The binder covers a long groove in a 14-3-3 domain-containing protein, from a basic pocket to a neighboring stretch of largely nonpolar helical surface. In this family, the groove normally holds phosphorylated peptides.

Target sequence: MDRSDLITKAKLAEQAERYDDMAQWMKKLTELGVELSNEERNLLSVAYKNVVGARRSAWRVLASIGTKSDDTESKQKMVKEYRVKVETELQDICNDVLKLLDDYLIEKSKTSDSQVFYLKMKGDYYRYLAEVAGEDKKKTIEDSQEAYQKAFETSKIDMQPTHPIRLGLALNFSVFYYEILGSPKKACELAKTAFDEAIADLDKLSEESYKDSTLIMQLLRDNLTLWTSDAASQEDGDADGQQEPENEN

The starting design is a 69-residue minibinder that meets this surface with two helices and the loop between them.

Starting sequence: MKLKYPKYTEEELDKIFKDFIEQQRKAGYDYGDIESDPDGLDTSPPELQYALDQLYEYLKELKEQLKKQ

All structures and binding effects here are predicted by computation rather than measured. Each step alters the template, meaning the best design so far, and changes always refer to binder positions.

The predicted consequence of D33T and I34M is preserved binding. In the binder's loop, Thr33 gives up the aspartate's contact with target Val175. Met34 still touches target Leu219 but lacks the backbone hydrogen bond to Asn223. These lost contacts seem dispensable here, but with nothing gained, the template stays.

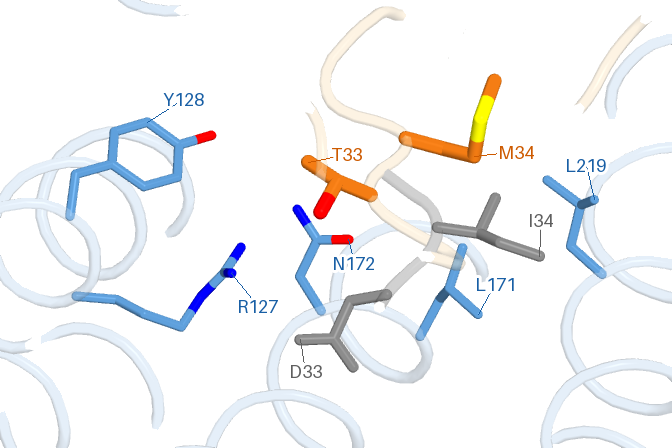
D33T and I34M near target Arg127, Asn172 and Leu219, with old side chains gray, new ones orange and target residues blue. Dashes in these pictures mark polar contacts in a single prediction; a bond that most other predictions lack is treated as absent in the text.

Modified through I34V and L52E, the binder falls sharply in predicted affinity. No reliable bound structure emerges. Leu52, on the second helix, had rested against target Lys211, Thr214 and Leu215, where a carboxylate is probably costly to bury, though shortening Ile34 may also matter.

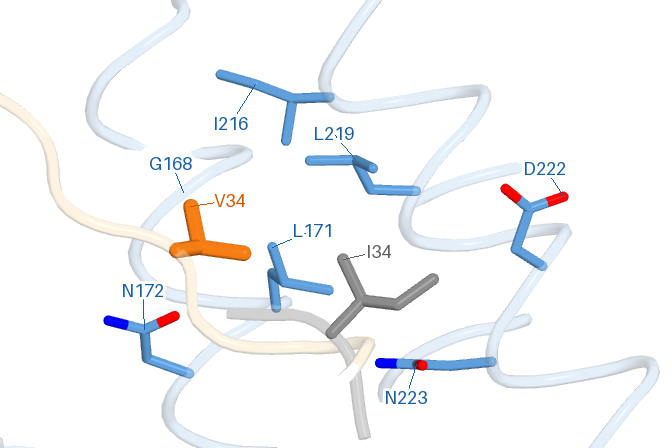
I34V overlaid on the template's pose, near target Leu219 and Asn223.

Computed against the template, D33E, I34P and E47P are strongly negative for binding. The variant cannot be placed with confidence. Proline removes the backbone NH at position 34 and restricts a loop that had hydrogen-bonded to target Asn223. Binder Glu47 had no lasting target contact, but proline there could disturb the second helix.

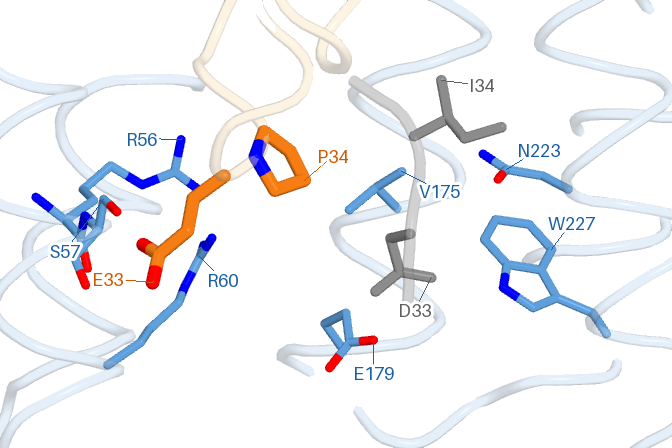
I34P and D33E overlaid on the template's pose, near target Arg56, Val175 and Asn223.

The prediction for D30K with L59V is that binding is far down. The bound arrangement is uncertain, leaving the old contacts as clues. Binder Asp30 had paired with target Arg56, which lysine would likely repel, while Leu59 had reached target Ile199 and Met217, perhaps too distant for valine.

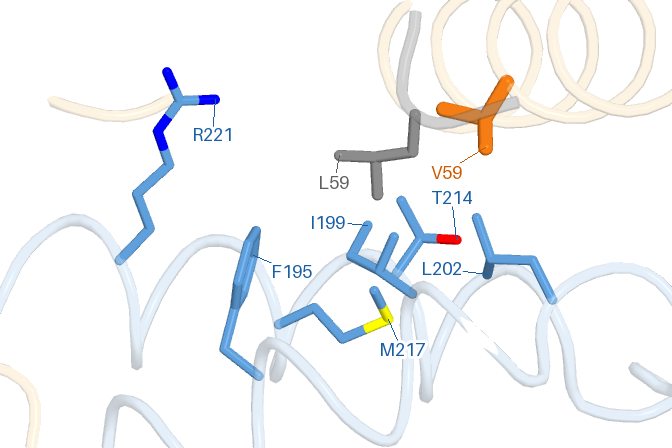
L59V beside target Phe195, Ile199 and Met217.

For this binder, F20Y with E35P is predicted to help binding. On the first helix, Tyr20 keeps the contact with target Leu215 and adds Leu219. Pro35 surrenders salt bridges to target Arg56 and Arg127, instead lying against Lys49 and bonding through its backbone to Lys120. Binder Asp33 takes over both arginines, and the Ile34 backbone now bonds to target Lys120 and Asn172. Either change could supply the gain, and both enter the template.

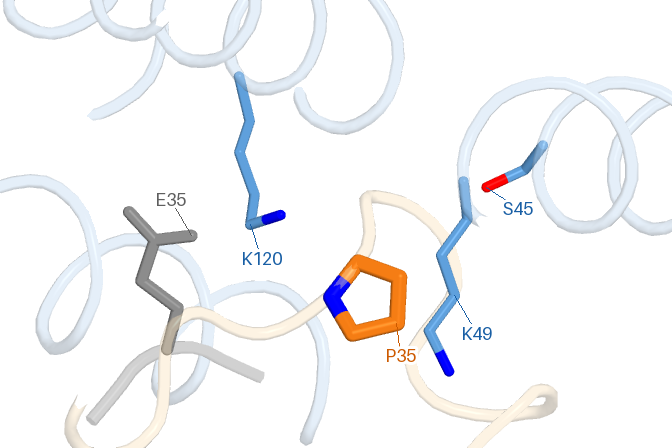
E35P beside target Ser45, Lys49 and Lys120.

The modelled consequence of Y29W, L41S and L66M is weakened binding. In the loop, Trp29 loses tyrosine's hydrogen bond to the backbone of target Lys49, and Ser41 abandons leucine's packing against target Asp212, Leu215 and Ile216. The binder shifts, and closer contact between its Met66 and target Ile199 apparently cannot compensate.

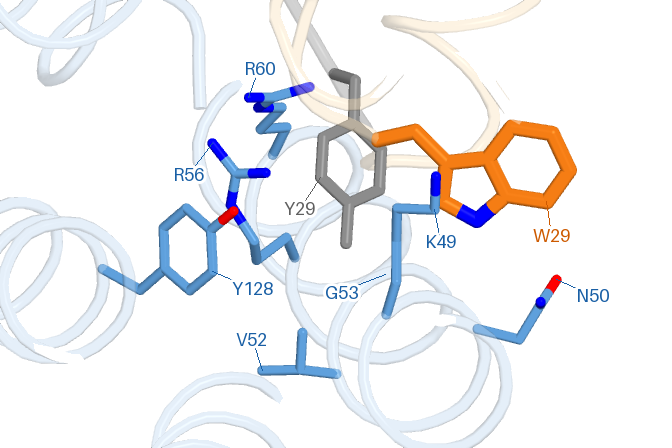
Y29W beside target Lys49, Asn50 and Gly53.

With D33Q and Y56Q, the binder's expected affinity falls. Neutral Gln33 loses the salt bridges to target Arg56 and Arg127. Gln56 trades aromatic packing on target Leu202 and Tyr210 for a hydrogen bond to Thr214, and the binder moves. Both the charge and the ring may have helped hold it in place.

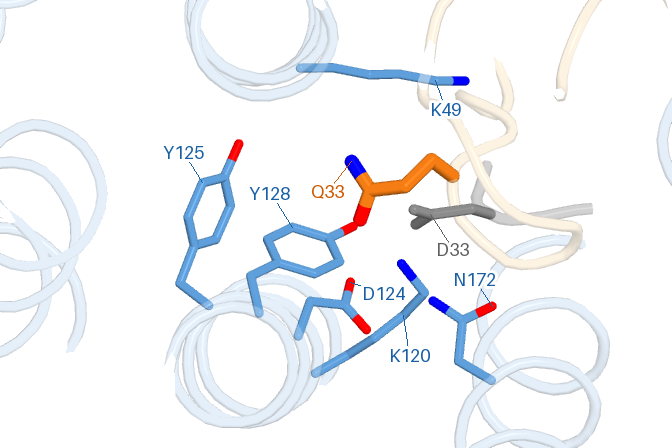
D33Q near target Lys49, Lys120 and Tyr128.

Compared with the template, Y20N and I34L compute as negative for binding. Small, polar Asn20 no longer reaches target Leu215 and Leu219. Leu34 loses both the backbone bonds and the packing on target Gly168 and Leu171. Since leucine matches isoleucine in size, shape may matter here.

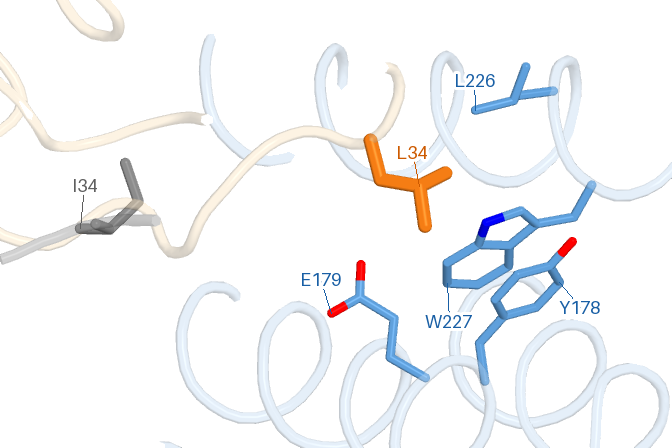
I34L with target Tyr178, Leu226 and Trp227.

For D39V, L52Y and Y56S, the computed call is that binding is far down, with no dependable bound structure. Removing Asp39 should ease repulsion from target Asp212. However, Tyr52 may crowd the leucine's site at target Thr214 and Leu215, and Ser56 is probably too small to cover target Leu202 and Tyr210.

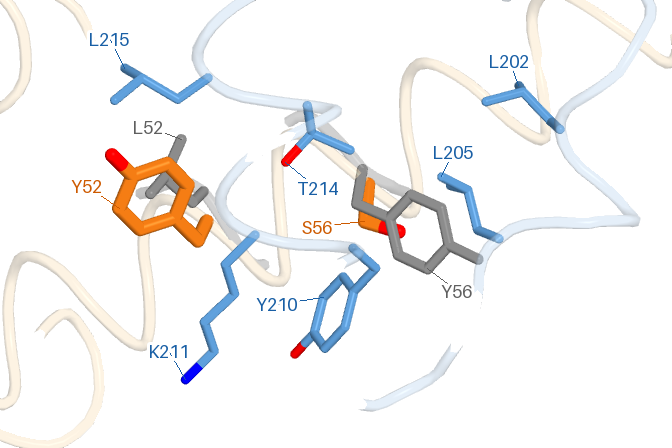
L52Y and Y56S beside target Leu202, Tyr210 and Leu215.

In this binder, I34V with L52F is predicted to hinder binding greatly. Val34 loses isoleucine's hold on the groove, including the backbone bonds to target Lys120 and Asn172. Phe52 keeps target Lys211 and Leu215 but loses Thr214, and the binder shifts. Keeping both positions hydrophobic is evidently not enough.

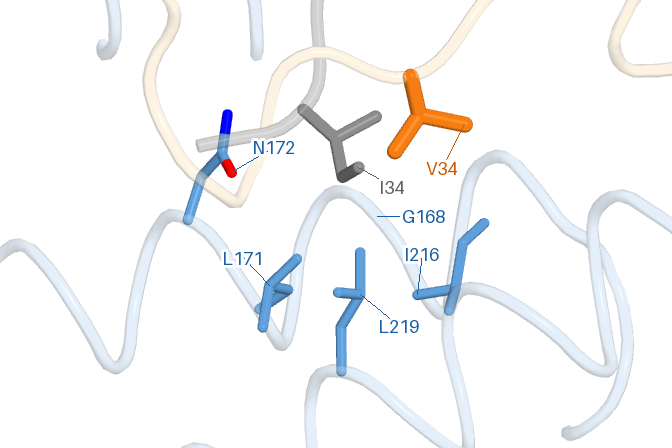
I34V near target Gly168, Leu171 and Asn172.

The expected consequence of I21K and D33E is strengthened binding. Binder Ile21 had touched target Leu219 and Asp222. Lysine suits that mixed surface, keeping the leucine contact while forming a salt bridge to the aspartate. Glu33 retains the bridges to target Arg56 and Arg127, despite approaching the like charge of Glu131. Their contributions are not separated, and both join the template.

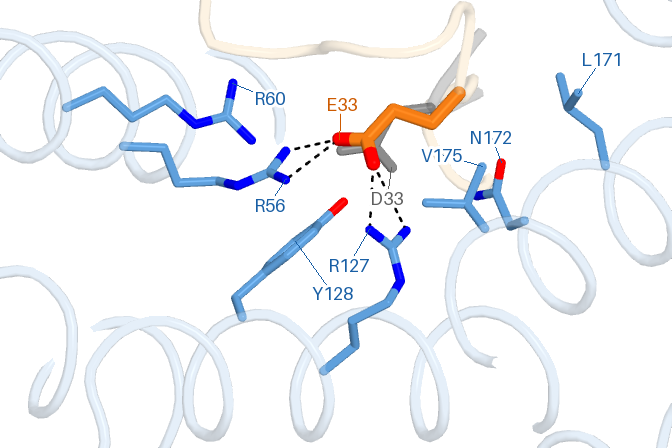
D33E beside target Arg56 and Arg127.

Altered through G28E and I34K, the binder drops steeply in modelled affinity. Glu28 replaces glycine's backbone bonds to target Arg56 and Arg60 with salt bridges. Lys34 leaves target Gly168, Asn172 and Ile216 to pair with Asp212. The binder shifts and its Tyr29 loses target Lys49 and Gly53, suggesting that the new charge pairs come at the expense of the loop's fit.

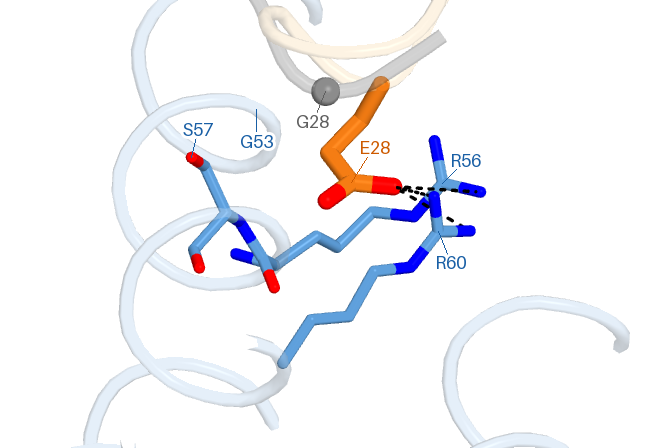
G28E beside target Arg56 and Arg60.

Computed against the template, F17L with L59V is strongly unfavorable for binding. Leu17, on the first helix, keeps target Gln218 but loses Leu215. Val59 touches target Leu202 instead of Ile199 and Met217, and binder Leu55 loses its packing too. Smaller side chains seem to leave this surface underfilled.

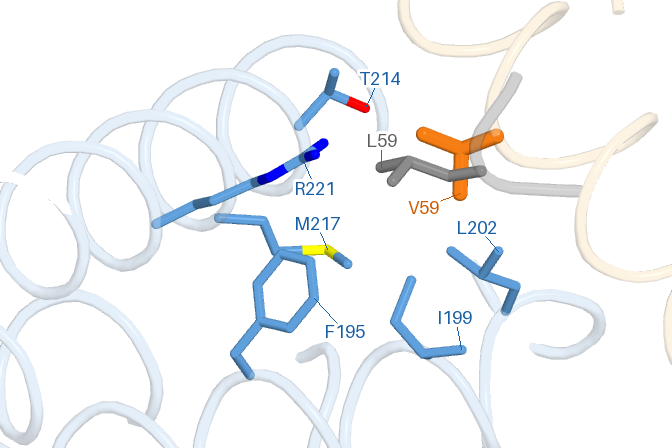
L59V among target Ile199, Leu202 and Met217.

The call for D39A, L55I and L59F is that predicted binding is up. Phe59 keeps target Ile199 and Met217 and adds Phe195, Leu202, Thr214 and Gln218. Ile55 retains target Thr214 but releases Gln218, while Ala39, like the aspartate before it, only grazes the target. The ring's broad packing is a plausible cause, though it is not tested alone. All three changes pass into the template.

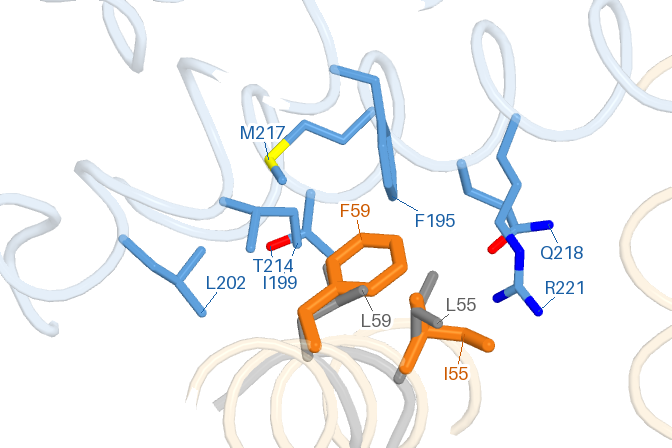
L59F and L55I against target Phe195, Ile199, Thr214 and Met217.

For this binder, Y20P with K63E is expected to hinder binding severely. No trustworthy placement is found. Proline removes the ring that covered target Leu215 and Leu219 and may break the first helix. Binder Lys63 had bonded to the backbone of target Ala200 and paired with Asp203, which glutamate would likely repel.

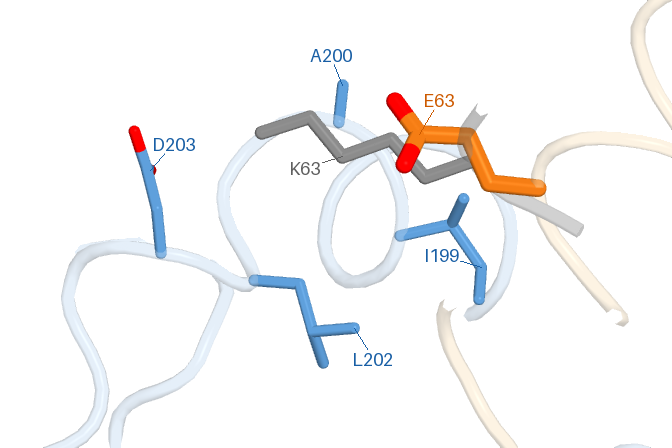
K63E overlaid on the template's pose, near target Ala200 and Asp203.

The predicted consequence of Y29M and S36A is weaker binding. Met29 touches target Lys49 and Asn50 but lacks the hydroxyl for tyrosine's bonds to the target backbone at Lys49 and Gly53. Ala36 contacts target Phe117 in place of Ser45. The missing hydrogen bonds are a likely cost.

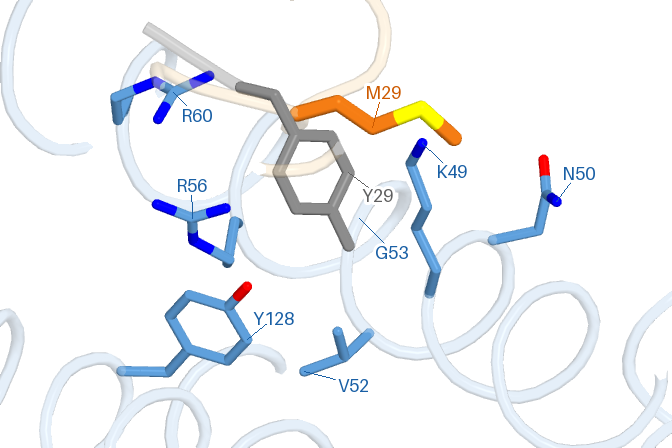
Y29M beside target Lys49, Asn50 and Gly53.

When the binder takes on Y29F and F59R, its computed affinity falls. Phe29 still lies against target Lys49 and Gly53, but without hydrogen bonds. Arg59 keeps target Phe195 and Ile199 and bonds to Gln218, yet loses Leu202, Thr214 and Met217. Either the absent hydroxyl or a charge in a nonpolar patch could be responsible.

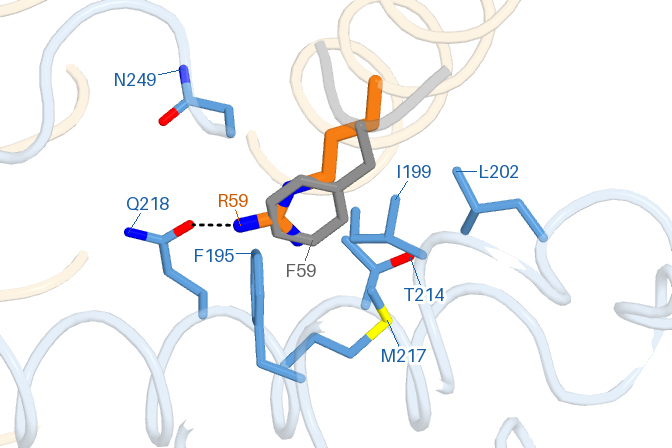
F59R among target Phe195, Ile199 and Gln218.

The best design therefore carries F20Y, I21K, D33E, E35P, D39A, L55I and L59F. It is predicted to bind far better than the starting design, with a confidently modelled interface.

Final sequence: MKLKYPKYTEEELDKIFKDYKEQQRKAGYDYGEIPSDPAGLDTSPPELQYALDQIYEYFKELKEQLKKQ

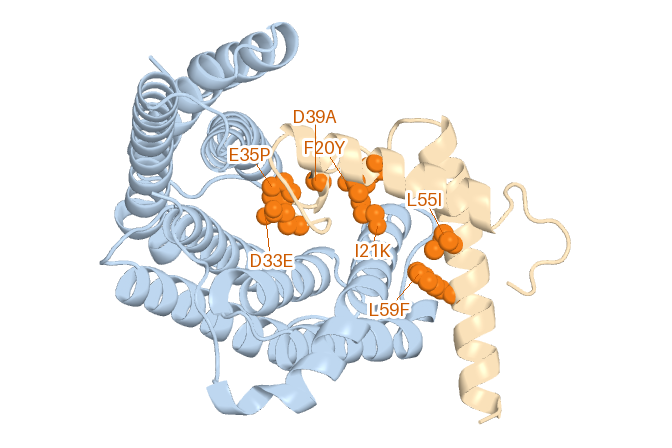
The final complex, with the target pale blue, the binder pale orange and changed side chains as orange spheres.

In the basic part of the groove, the predictions favor a closely fitted binder loop: an acid at 33 for target Arg56 and Arg127, tyrosine at 29 for the target backbone, and Gly28, Ile34 and Pro35 around them. On the first helix, they favor aromatic rings at 17 and 20 over target Leu215, and lysine at 21 beside target Asp222.

On the second helix, they favor leucine at 52, tyrosine at 56, a large nonpolar ring at 59 against target Phe195, Ile199 and Met217, and lysine at 63 facing target Asp203. Because the changes come in groups, individual preferences remain inferences. Together they argue against shrinking or charging the nonpolar anchors, reversing paired charges, placing proline within the helices, and adding salt bridges that displace the loop.